# Binder design against a Leptospira VOC family protein

The target is a VOC family protein from Leptospira, and the sequence shown may be one domain of it.

Target sequence: MPEQNVSRNKTLNLYSINLAGGENCSEPLHFYQSILGGKVLKESFGHAELELQSGLRIVFSKETEHCPVRGGTLTLHMSQNDPIDRILSHCQLLQDVPTQGYSLYEDHWGNWIWLYFAKN

Starting binder, a 70-residue minibinder: MSEEDKEEIIELLEEMDENINSMIESVVEFLDSKGGKYDGKRWKIISSLEIEAFVFENHKKKLIEIIKEL

Structure prediction before any mutation:
Amino acid sequence: MPEQNVSRNKTLNLYSINLAGGENCSEPLHFYQSILGGKVLKESFGHAELELQSGLRIVFSKETEHCPVRGGTLTLHMSQNDPIDRILSHCQLLQDVPTQGYSLYEDHWGNWIWLYFAKN
Amino acid sequence: MSEEDKEEIIELLEEMDENINSMIESVVEFLDSKGGKYDGKRWKIISSLEIEAFVFENHKKKLIEIIKEL
Repeated sequence: MPEQNVSRNKTLNLYSINLAGGENCSEPLHFYQSILGGKVLKESFGHAELELQSGLRIVFSKETEHCPVRGGTLTLHMSQNDPIDRILSHCQLLQDVPTQGYSLYEDHWGNWIWLYFAKN
Repeated sequence: MSEEDKEEIIELLEEMDENINSMIESVVEFLDSKGGKYDGKRWKIISSLEIEAFVFENHKKKLIEIIKEL
């Protein structure tokens, strides 16, 4: 039976993934830039955009009457020594499973971060 | 170098690391005490300090490795 590959054409592109920005999106913008690097495309209290080296954009939005916002979730994998532990020490630890090599944090804006790290 | 000298140097490095962490805590407390004056700048400041502390921590670990081989 011949296989048919369905190719999604060039008329629809993933522009961004969105996280909750809280009351001033500059704050999560700088927090996530410190974790992931990347280039600031836009910075304001109501809206911020971070472009990662891969080209993926993370957008932070403030919730308003006309723009509801929900927290997002990221999963990060630490393959090498990285300052992530120091930075996440400022977040709320929700779950810590060192025997399986991961933890879960909640940031200050309602987003979740799973951190997967190298085991012993 | 004596083993006593090595231990003293390692203790000083650990104290410097602790002092750096204590300074970051002081900055965080200061920023929290200012209400909205540093809105939009808080995490830029804190993240920058934590990255610098991470660099020191790495240098400390390398120095300890070197000292232990002397």

Every structure and outcome below was computed: each effect is an interface score derived from a predicted structure, and no experiment has confirmed any of them.

1. The first candidate combined N21V and F54L. In the starting binder, Asn21 on helix 1 hydrogen-bonded to target Arg86, while Phe54 on helix 2 packed against target Asn81, Asp82 and Pro83. Scored N21V/F54L. Verdict: a large predicted loss, so the starting binder remained the incumbent. The model could not place this variant reliably. Valine cannot replace asparagine's side-chain hydrogen bond, and leucine lacks the aromatic ring; either swap may have contributed.

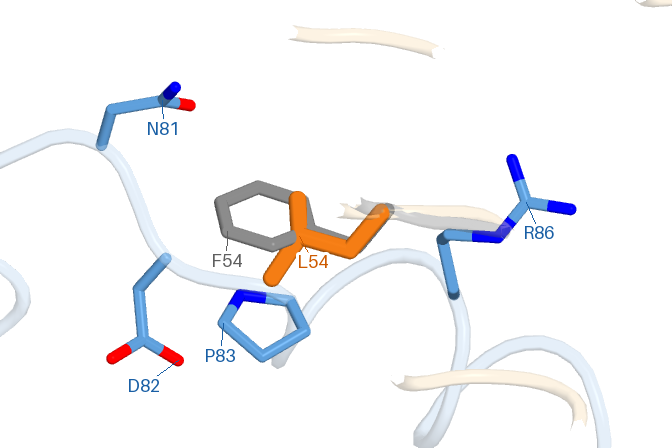
F54L, laid onto the earlier pose, with the old side chain in gray, the new one in orange and target Asn81, Asp82, Pro83 and Arg86 in blue. These views use one predicted model apiece and draw its polar contacts as dashes; a bond that most other predictions lack is treated as absent in the text.

2. Next came D39E with N58T. The incumbent's Asp39, in the loop between the helices, made only slight contact with target Asn24 and Glu27. Asn58, late in helix 2, hydrogen-bonded to target Asn81. After D39E/N58T, the binder was predicted to show a large loss in affinity relative to the incumbent, which stayed in place. No trustworthy interface emerged. Threonine has no amide group, which may have cost the Asn81 bond, but the pair cannot be separated.

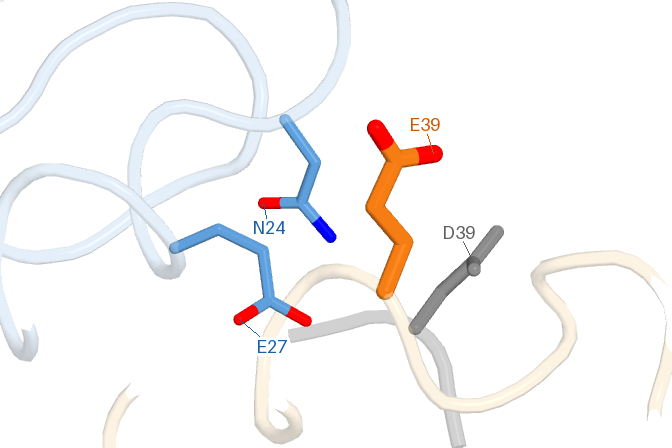
D39E, laid onto the earlier pose, near target Asn24 and Glu27.

3. This candidate paired F54L with N58P, altering the Phe54 packing on target Asn81, Asp82 and Pro83 and the Asn58 hydrogen bond to Asn81. Basically, F54L/N58P was predicted to push binding sharply downward, and the incumbent was kept. Again the model settled on no dependable pose. Proline often disrupts helices and has no amide side chain, so N58P was probably harmful, though F54L may have shared the blame.

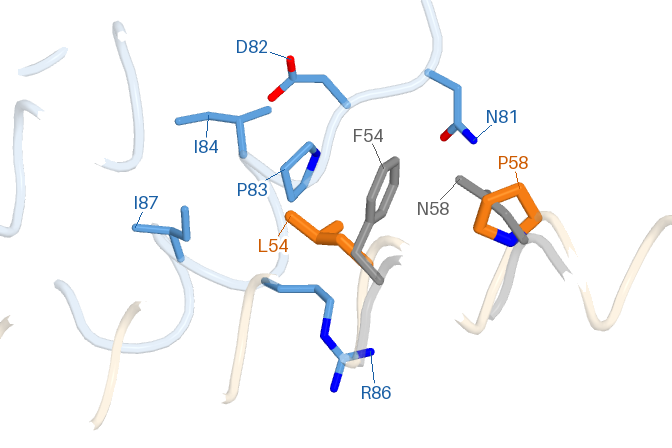
F54L and N58P, laid onto the earlier pose, near target Asn81, Asp82, Pro83, Ile84, Arg86 and Ile87.

4. F54Q was tried alone, replacing the phenylalanine that packed on target Asn81, Asp82 and Pro83. Introduced into the incumbent, F54Q was predicted to produce a large loss in binding to the target, and it was dropped. Gln54 still reached all three residues and added Arg86, but the neighboring Asn58 lost its hydrogen bond to Asn81. A polar amide probably made a poorer packing surface here than an aromatic ring.

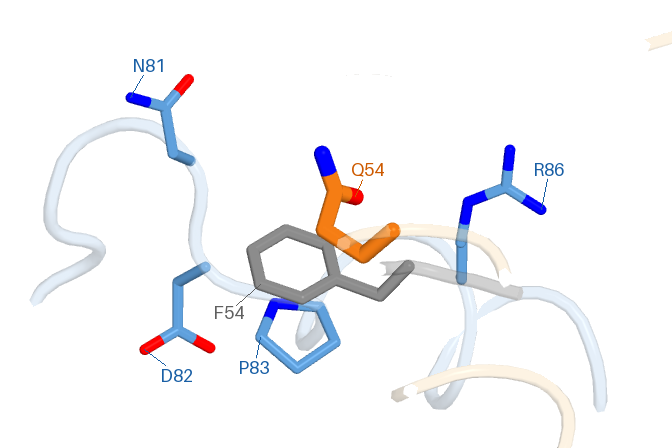
F54Q beside target Asn81, Asp82, Pro83 and Arg86.

5. I46L changed a helix 2 residue whose side chain packed on target His90. [I46L] binding outlook: predicted strongly negative, leaving the incumbent unchanged. Leu46 kept the His90 contact, yet binder residues 40, 41 and 42 all lost their backbone hydrogen bonds to target Glu27. Leucine is as greasy as isoleucine but differently shaped, so fit, rather than hydrophobicity, may have been the problem.

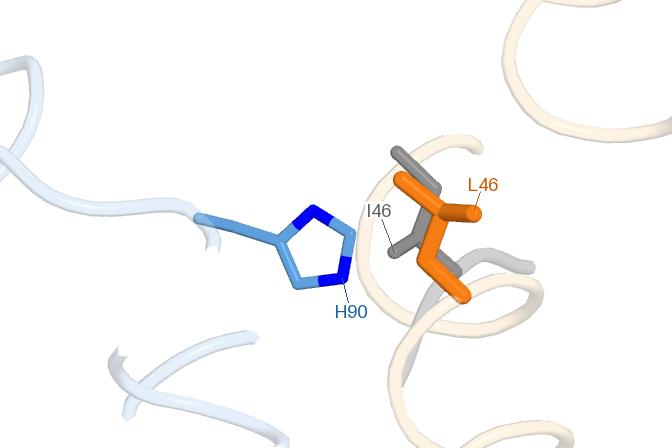
I46L beside target His90.

6. R42Q and I46V were then made together. Arg42 met target Glu27 through a backbone hydrogen bond, and Ile46 packed on His90. Scored R42Q/I46V. Verdict: a large predicted loss; neither swap was carried forward. Gln42 held no lasting target contact, while Val46 still touched His90. Val28 and Ile51 picked up packing on His90 and Ile87, but Lys41 and Trp43 lost contacts with Glu27. Valine's smaller side chain may have filled the site less well, though the two effects remain tangled.

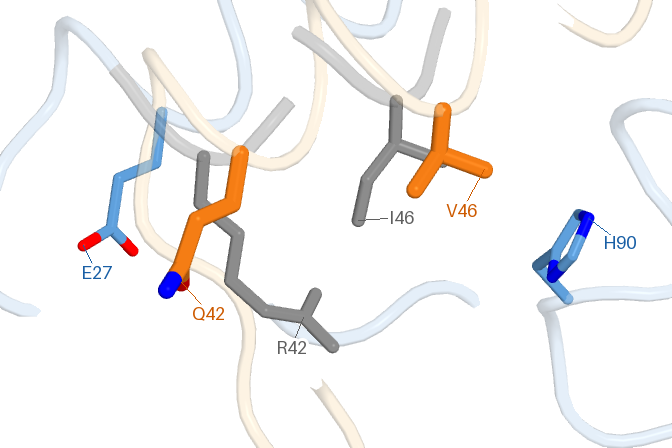
R42Q and I46V near target Glu27 and His90.

7. E50N altered a central helix 2 residue. Glu50 formed a salt bridge with target Arg86, hydrogen-bonded to His90 and packed against both. After E50N, the binder was predicted to show a large loss in affinity relative to the incumbent, which held its place. The new interface could not be modelled with confidence. Asparagine is shorter and uncharged, so it could not have kept the salt bridge, the likeliest reason for the drop.

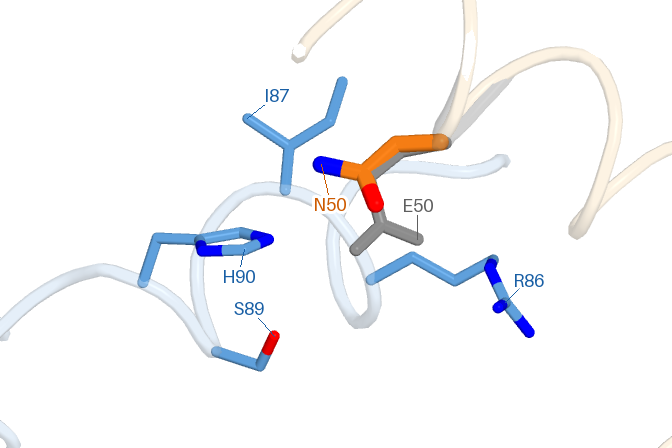
E50N, laid onto the earlier pose, near target Arg86, Ile87, Ser89 and His90.

8. W43T was combined with I51N. Trp43 packed on target Glu27, Phe31, His90, His108 and Trp109, and its backbone hydrogen-bonded to Glu27. Ile51 only grazed Ser34 and Pro83. Basically, W43T/I51N was predicted to push binding sharply downward, so the incumbent stood. No reliable pose was found. Threonine offers far less surface than tryptophan and no aromatic ring, a probable major cost, although I51N also introduced polarity.

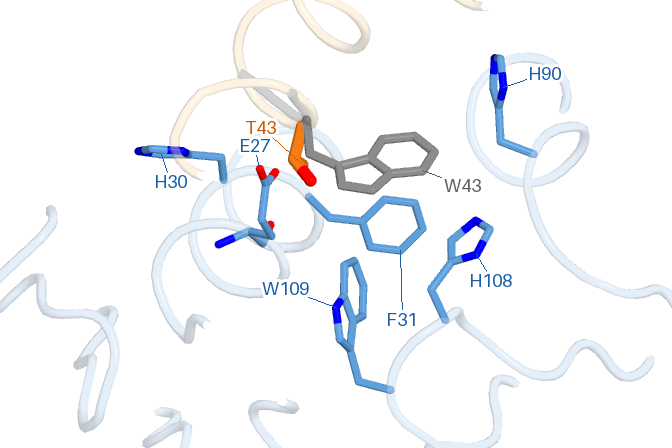
W43T, laid onto the earlier pose, near target Glu27, His30, Phe31, His90, His108 and Trp109.

9. G40R placed a long, charged side chain at the start of helix 2, where Gly40 had made backbone hydrogen bonds to target Glu27 and His30. Introduced into the incumbent, G40R was predicted to produce a large loss in binding to the target, and it was set aside. The model gave no firm placement. Arginine's bulk probably had no room in a spot where glycine had sat close to the target.

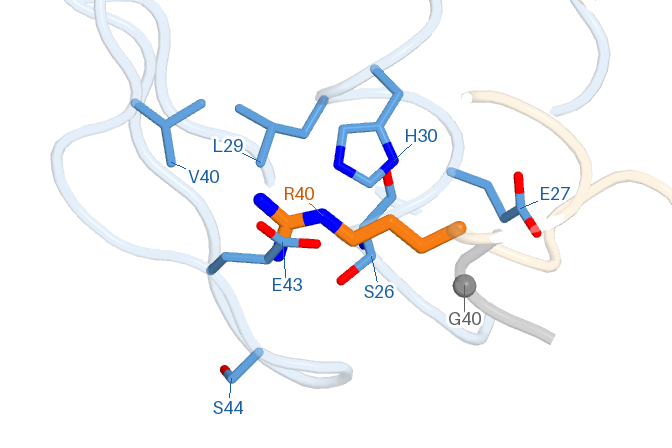
G40R, laid onto the earlier pose, near target Ser26, Glu27, Leu29, His30, Val40, Glu43 and Ser44.

10. R42N revisited Arg42, whose listed target contact was a backbone hydrogen bond to Glu27. [R42N] binding outlook: predicted positive, and R42N was carried forward in a new incumbent. Asn42 itself had no lasting target contact, and residues 40, 41 and 43 lost their backbone bonds to Glu27. In exchange, Lys37 hydrogen-bonded to His90, and Tyr38 packed on Glu27 and Phe31. Those loop contacts may have outweighed the losses, but the contacts do not fully explain the gain.

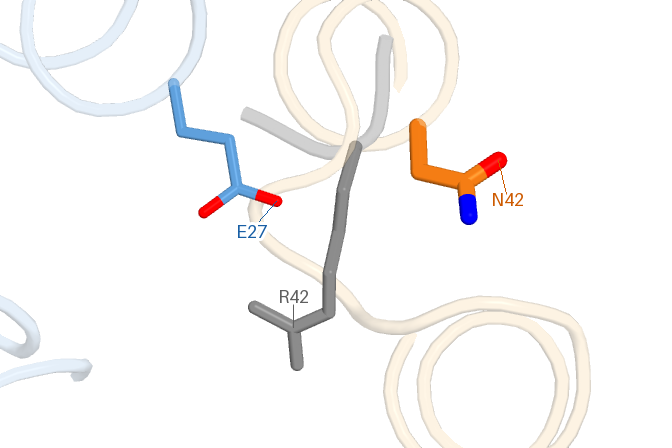
R42N near target Glu27.

11. I51A and N58T were tested on the new incumbent, where Ile51 packed on target Pro83 and Asn58 hydrogen-bonded to Asn81. Scored I51A/N58T. Verdict: a large predicted loss, with the incumbent retained. The model lost confidence in the interface. Alanine offers less greasy surface than isoleucine, and threonine lacks asparagine's amide; both changes plausibly hurt, and their shares are unknown.

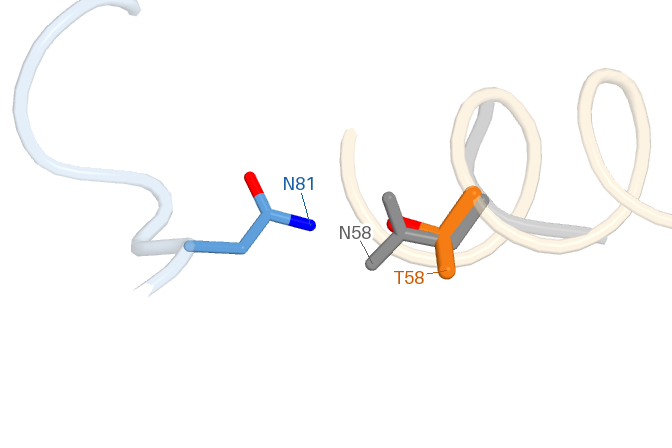
N58T, laid onto the earlier pose, near target Asn81.

12. W43F was joined by K44R. In this incumbent, Trp43 packed on target Phe31, Ile87 and His90 and hydrogen-bonded to Ser34, while Lys44 packed on His30. After W43F/K44R, the binder was predicted to show a large loss in affinity relative to the incumbent, which survived. Phe43 actually touched more residues, adding Cys91, His108 and Trp109, and Arg44 kept His30. However, Tyr38 left Glu27 and Phe31, and Lys37 lost its bond to His90. Phenylalanine cannot make tryptophan's side-chain hydrogen bond, which may have mattered.

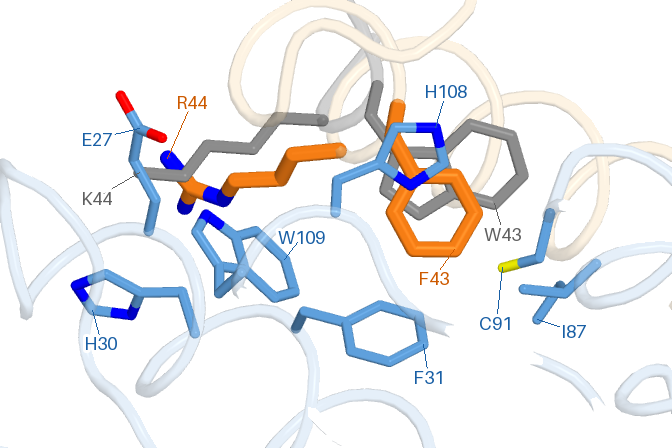
W43F and K44R, with the old binder laid onto the new pose, near target Glu27, His30, Phe31, Ile87, Cys91, His108 and Trp109.

13. V28S altered a helix 1 residue that packed on target His90. Basically, V28S was predicted to push binding sharply downward, and Val28 was kept. Ser28 made no lasting contact with the target. The likely reason is that a small polar side chain replaced a greasy one, giving up the packing on His90.

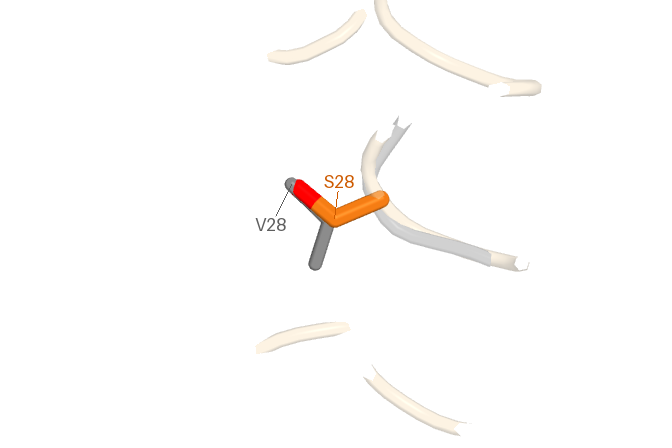
V28S, with the old binder laid onto the new pose and no target residue close enough to be drawn.

14. Y38L changed the loop tyrosine that packed on target Glu27, Phe31, His108 and Trp109 and hydrogen-bonded to the backbone of His90. Introduced into the incumbent, Y38L was predicted to produce a large loss in binding to the target, so Tyr38 stayed. Leu38 only brushed His108 and Trp109. Trp43 shifted onto those two residues but lost Ser34 and Ile87, and Lys37 lost its bond to His90. The missing aromatic ring was probably costly.

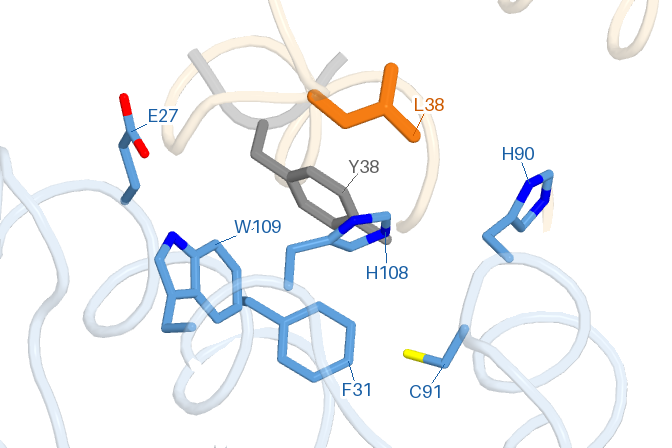
Y38L near target Glu27, Phe31, His90, Cys91, His108 and Trp109.

15. Y38S was paired with N58Y, affecting that same loop tyrosine and the asparagine bonded to target Asn81. [Y38S/N58Y] binding outlook: predicted strongly negative, with no change of incumbent. No credible pose was obtained. Serine removes the aromatic surface, and tyrosine is much bulkier than asparagine, so either swap could have contributed.

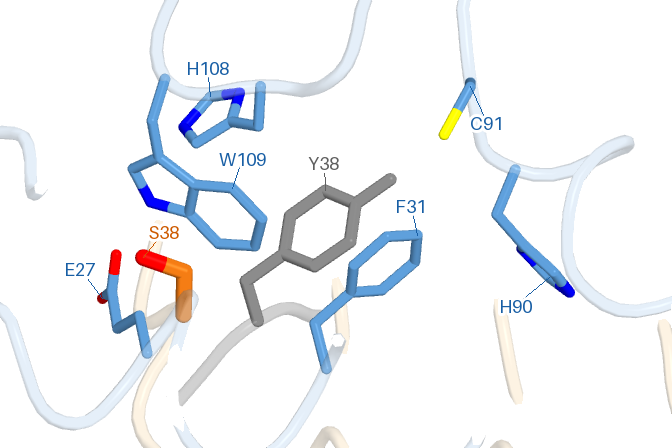
Y38S, laid onto the earlier pose, near target Glu27, Phe31, His90, Cys91, His108 and Trp109.

16. F54M returned to the phenylalanine packed on target Asn81, Asp82 and Pro83. Scored F54M. Verdict: a plain predicted loss, and Phe54 was retained. Met54 still packed on all three residues, but Glu50 no longer packed on His90. Methionine is greasy but not aromatic, so the ring itself may have been worth something here.

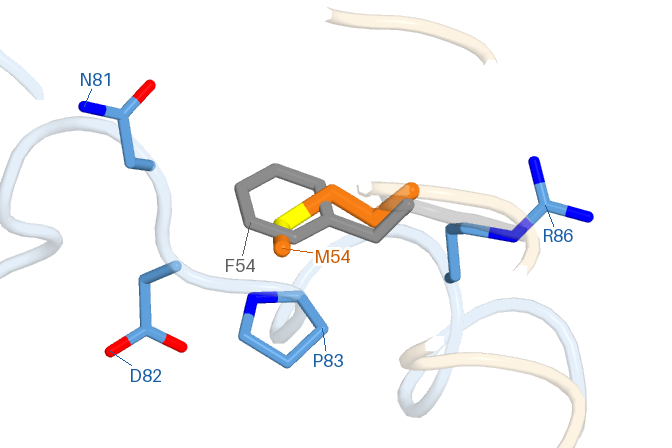
F54M near target Asn81, Asp82, Pro83 and Arg86.

17. Y38F and G40A were introduced together. Tyr38 packed on target Glu27, Phe31, His108 and Trp109 and hydrogen-bonded to the His90 backbone; Gly40 made only faint contact with His30. After Y38F/G40A, the binder was predicted to show a gain in affinity over the incumbent, and both swaps were carried forward. Phe38 packed on Phe31, His90, His108 and Trp109, Ala40 packed on His30, and Lys37 added packing on His90. The extra greasy contact may have repaid the lost tyrosine hydrogen bond, but neither swap can claim the gain alone.

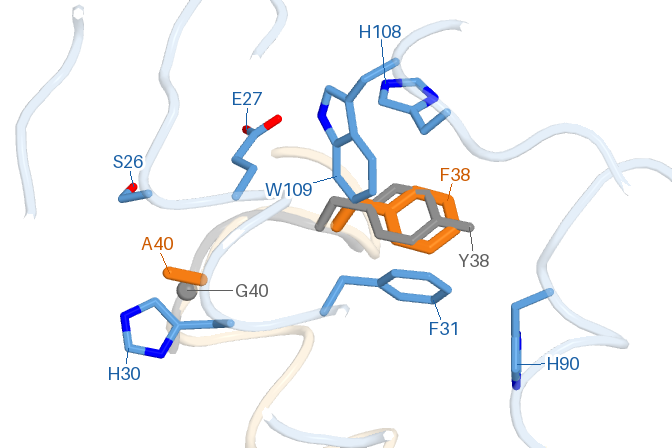
Y38F and G40A near target Ser26, Glu27, His30, Phe31, His90, His108 and Trp109.

18. A40G and F54D were made together, affecting Ala40's packing on target His30 and Phe54's packing on Asn81, Asp82 and Pro83. Basically, A40G/F54D was predicted to push binding plainly downward, and the incumbent was kept. Gly40 scarcely met His30, Asp54 touched only Pro83, and Asn58 lost its bond to Asn81. Ala53 gained packing on Arg86. A charged side chain probably suited this packing site poorly, especially near target Asp82, though A40G may also have contributed.

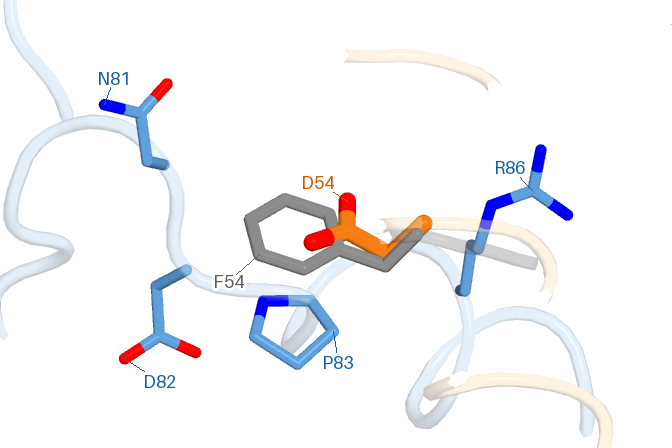
F54D near target Asn81, Asp82, Pro83 and Arg86.

The overall best was the design from candidate 17, which differs from the start by R42N, Y38F and G40A and was predicted to bind better.

Final binder: MSEEDKEEIIELLEEMDENINSMIESVVEFLDSKGGKFDAKNWKIISSLEIEAFVFENHKKKLIEIIKEL

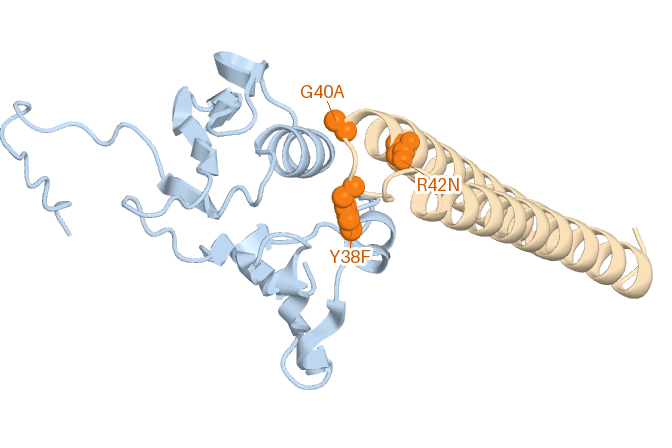
The whole final complex, with the target in pale blue, the binder in pale orange and the side chains changed from the start as orange spheres.

## What this target wants from a binder

The predictions favor an aromatic loop residue at position 38, facing target Phe31, His90, His108 and Trp109. Leucine alone fared badly there, as did serine in a pair; phenylalanine was part of a gain, shared with G40A. Tryptophan is favored at 43, since both replacements came with large losses, though each had a partner.

Around target Arg86 and His90, the predictions favor glutamate at 50 for its charge, with valine at 28 and isoleucine at 46 for greasy packing. Near Asn81, Asp82 and Pro83, phenylalanine is favored at 54: four replacements all lost, two of them tested alone. Asparagine looks preferable at 58, but it was only ever changed alongside other residues.

Position 40 seems to want something small: arginine was strongly disfavored, while alanine appeared in a gain. Position 42 favored asparagine even without a direct contact, so contacts alone are an incomplete guide. The main things to avoid are losing the charge at 50, putting polar side chains into greasy sites, and crowding the start of helix 2.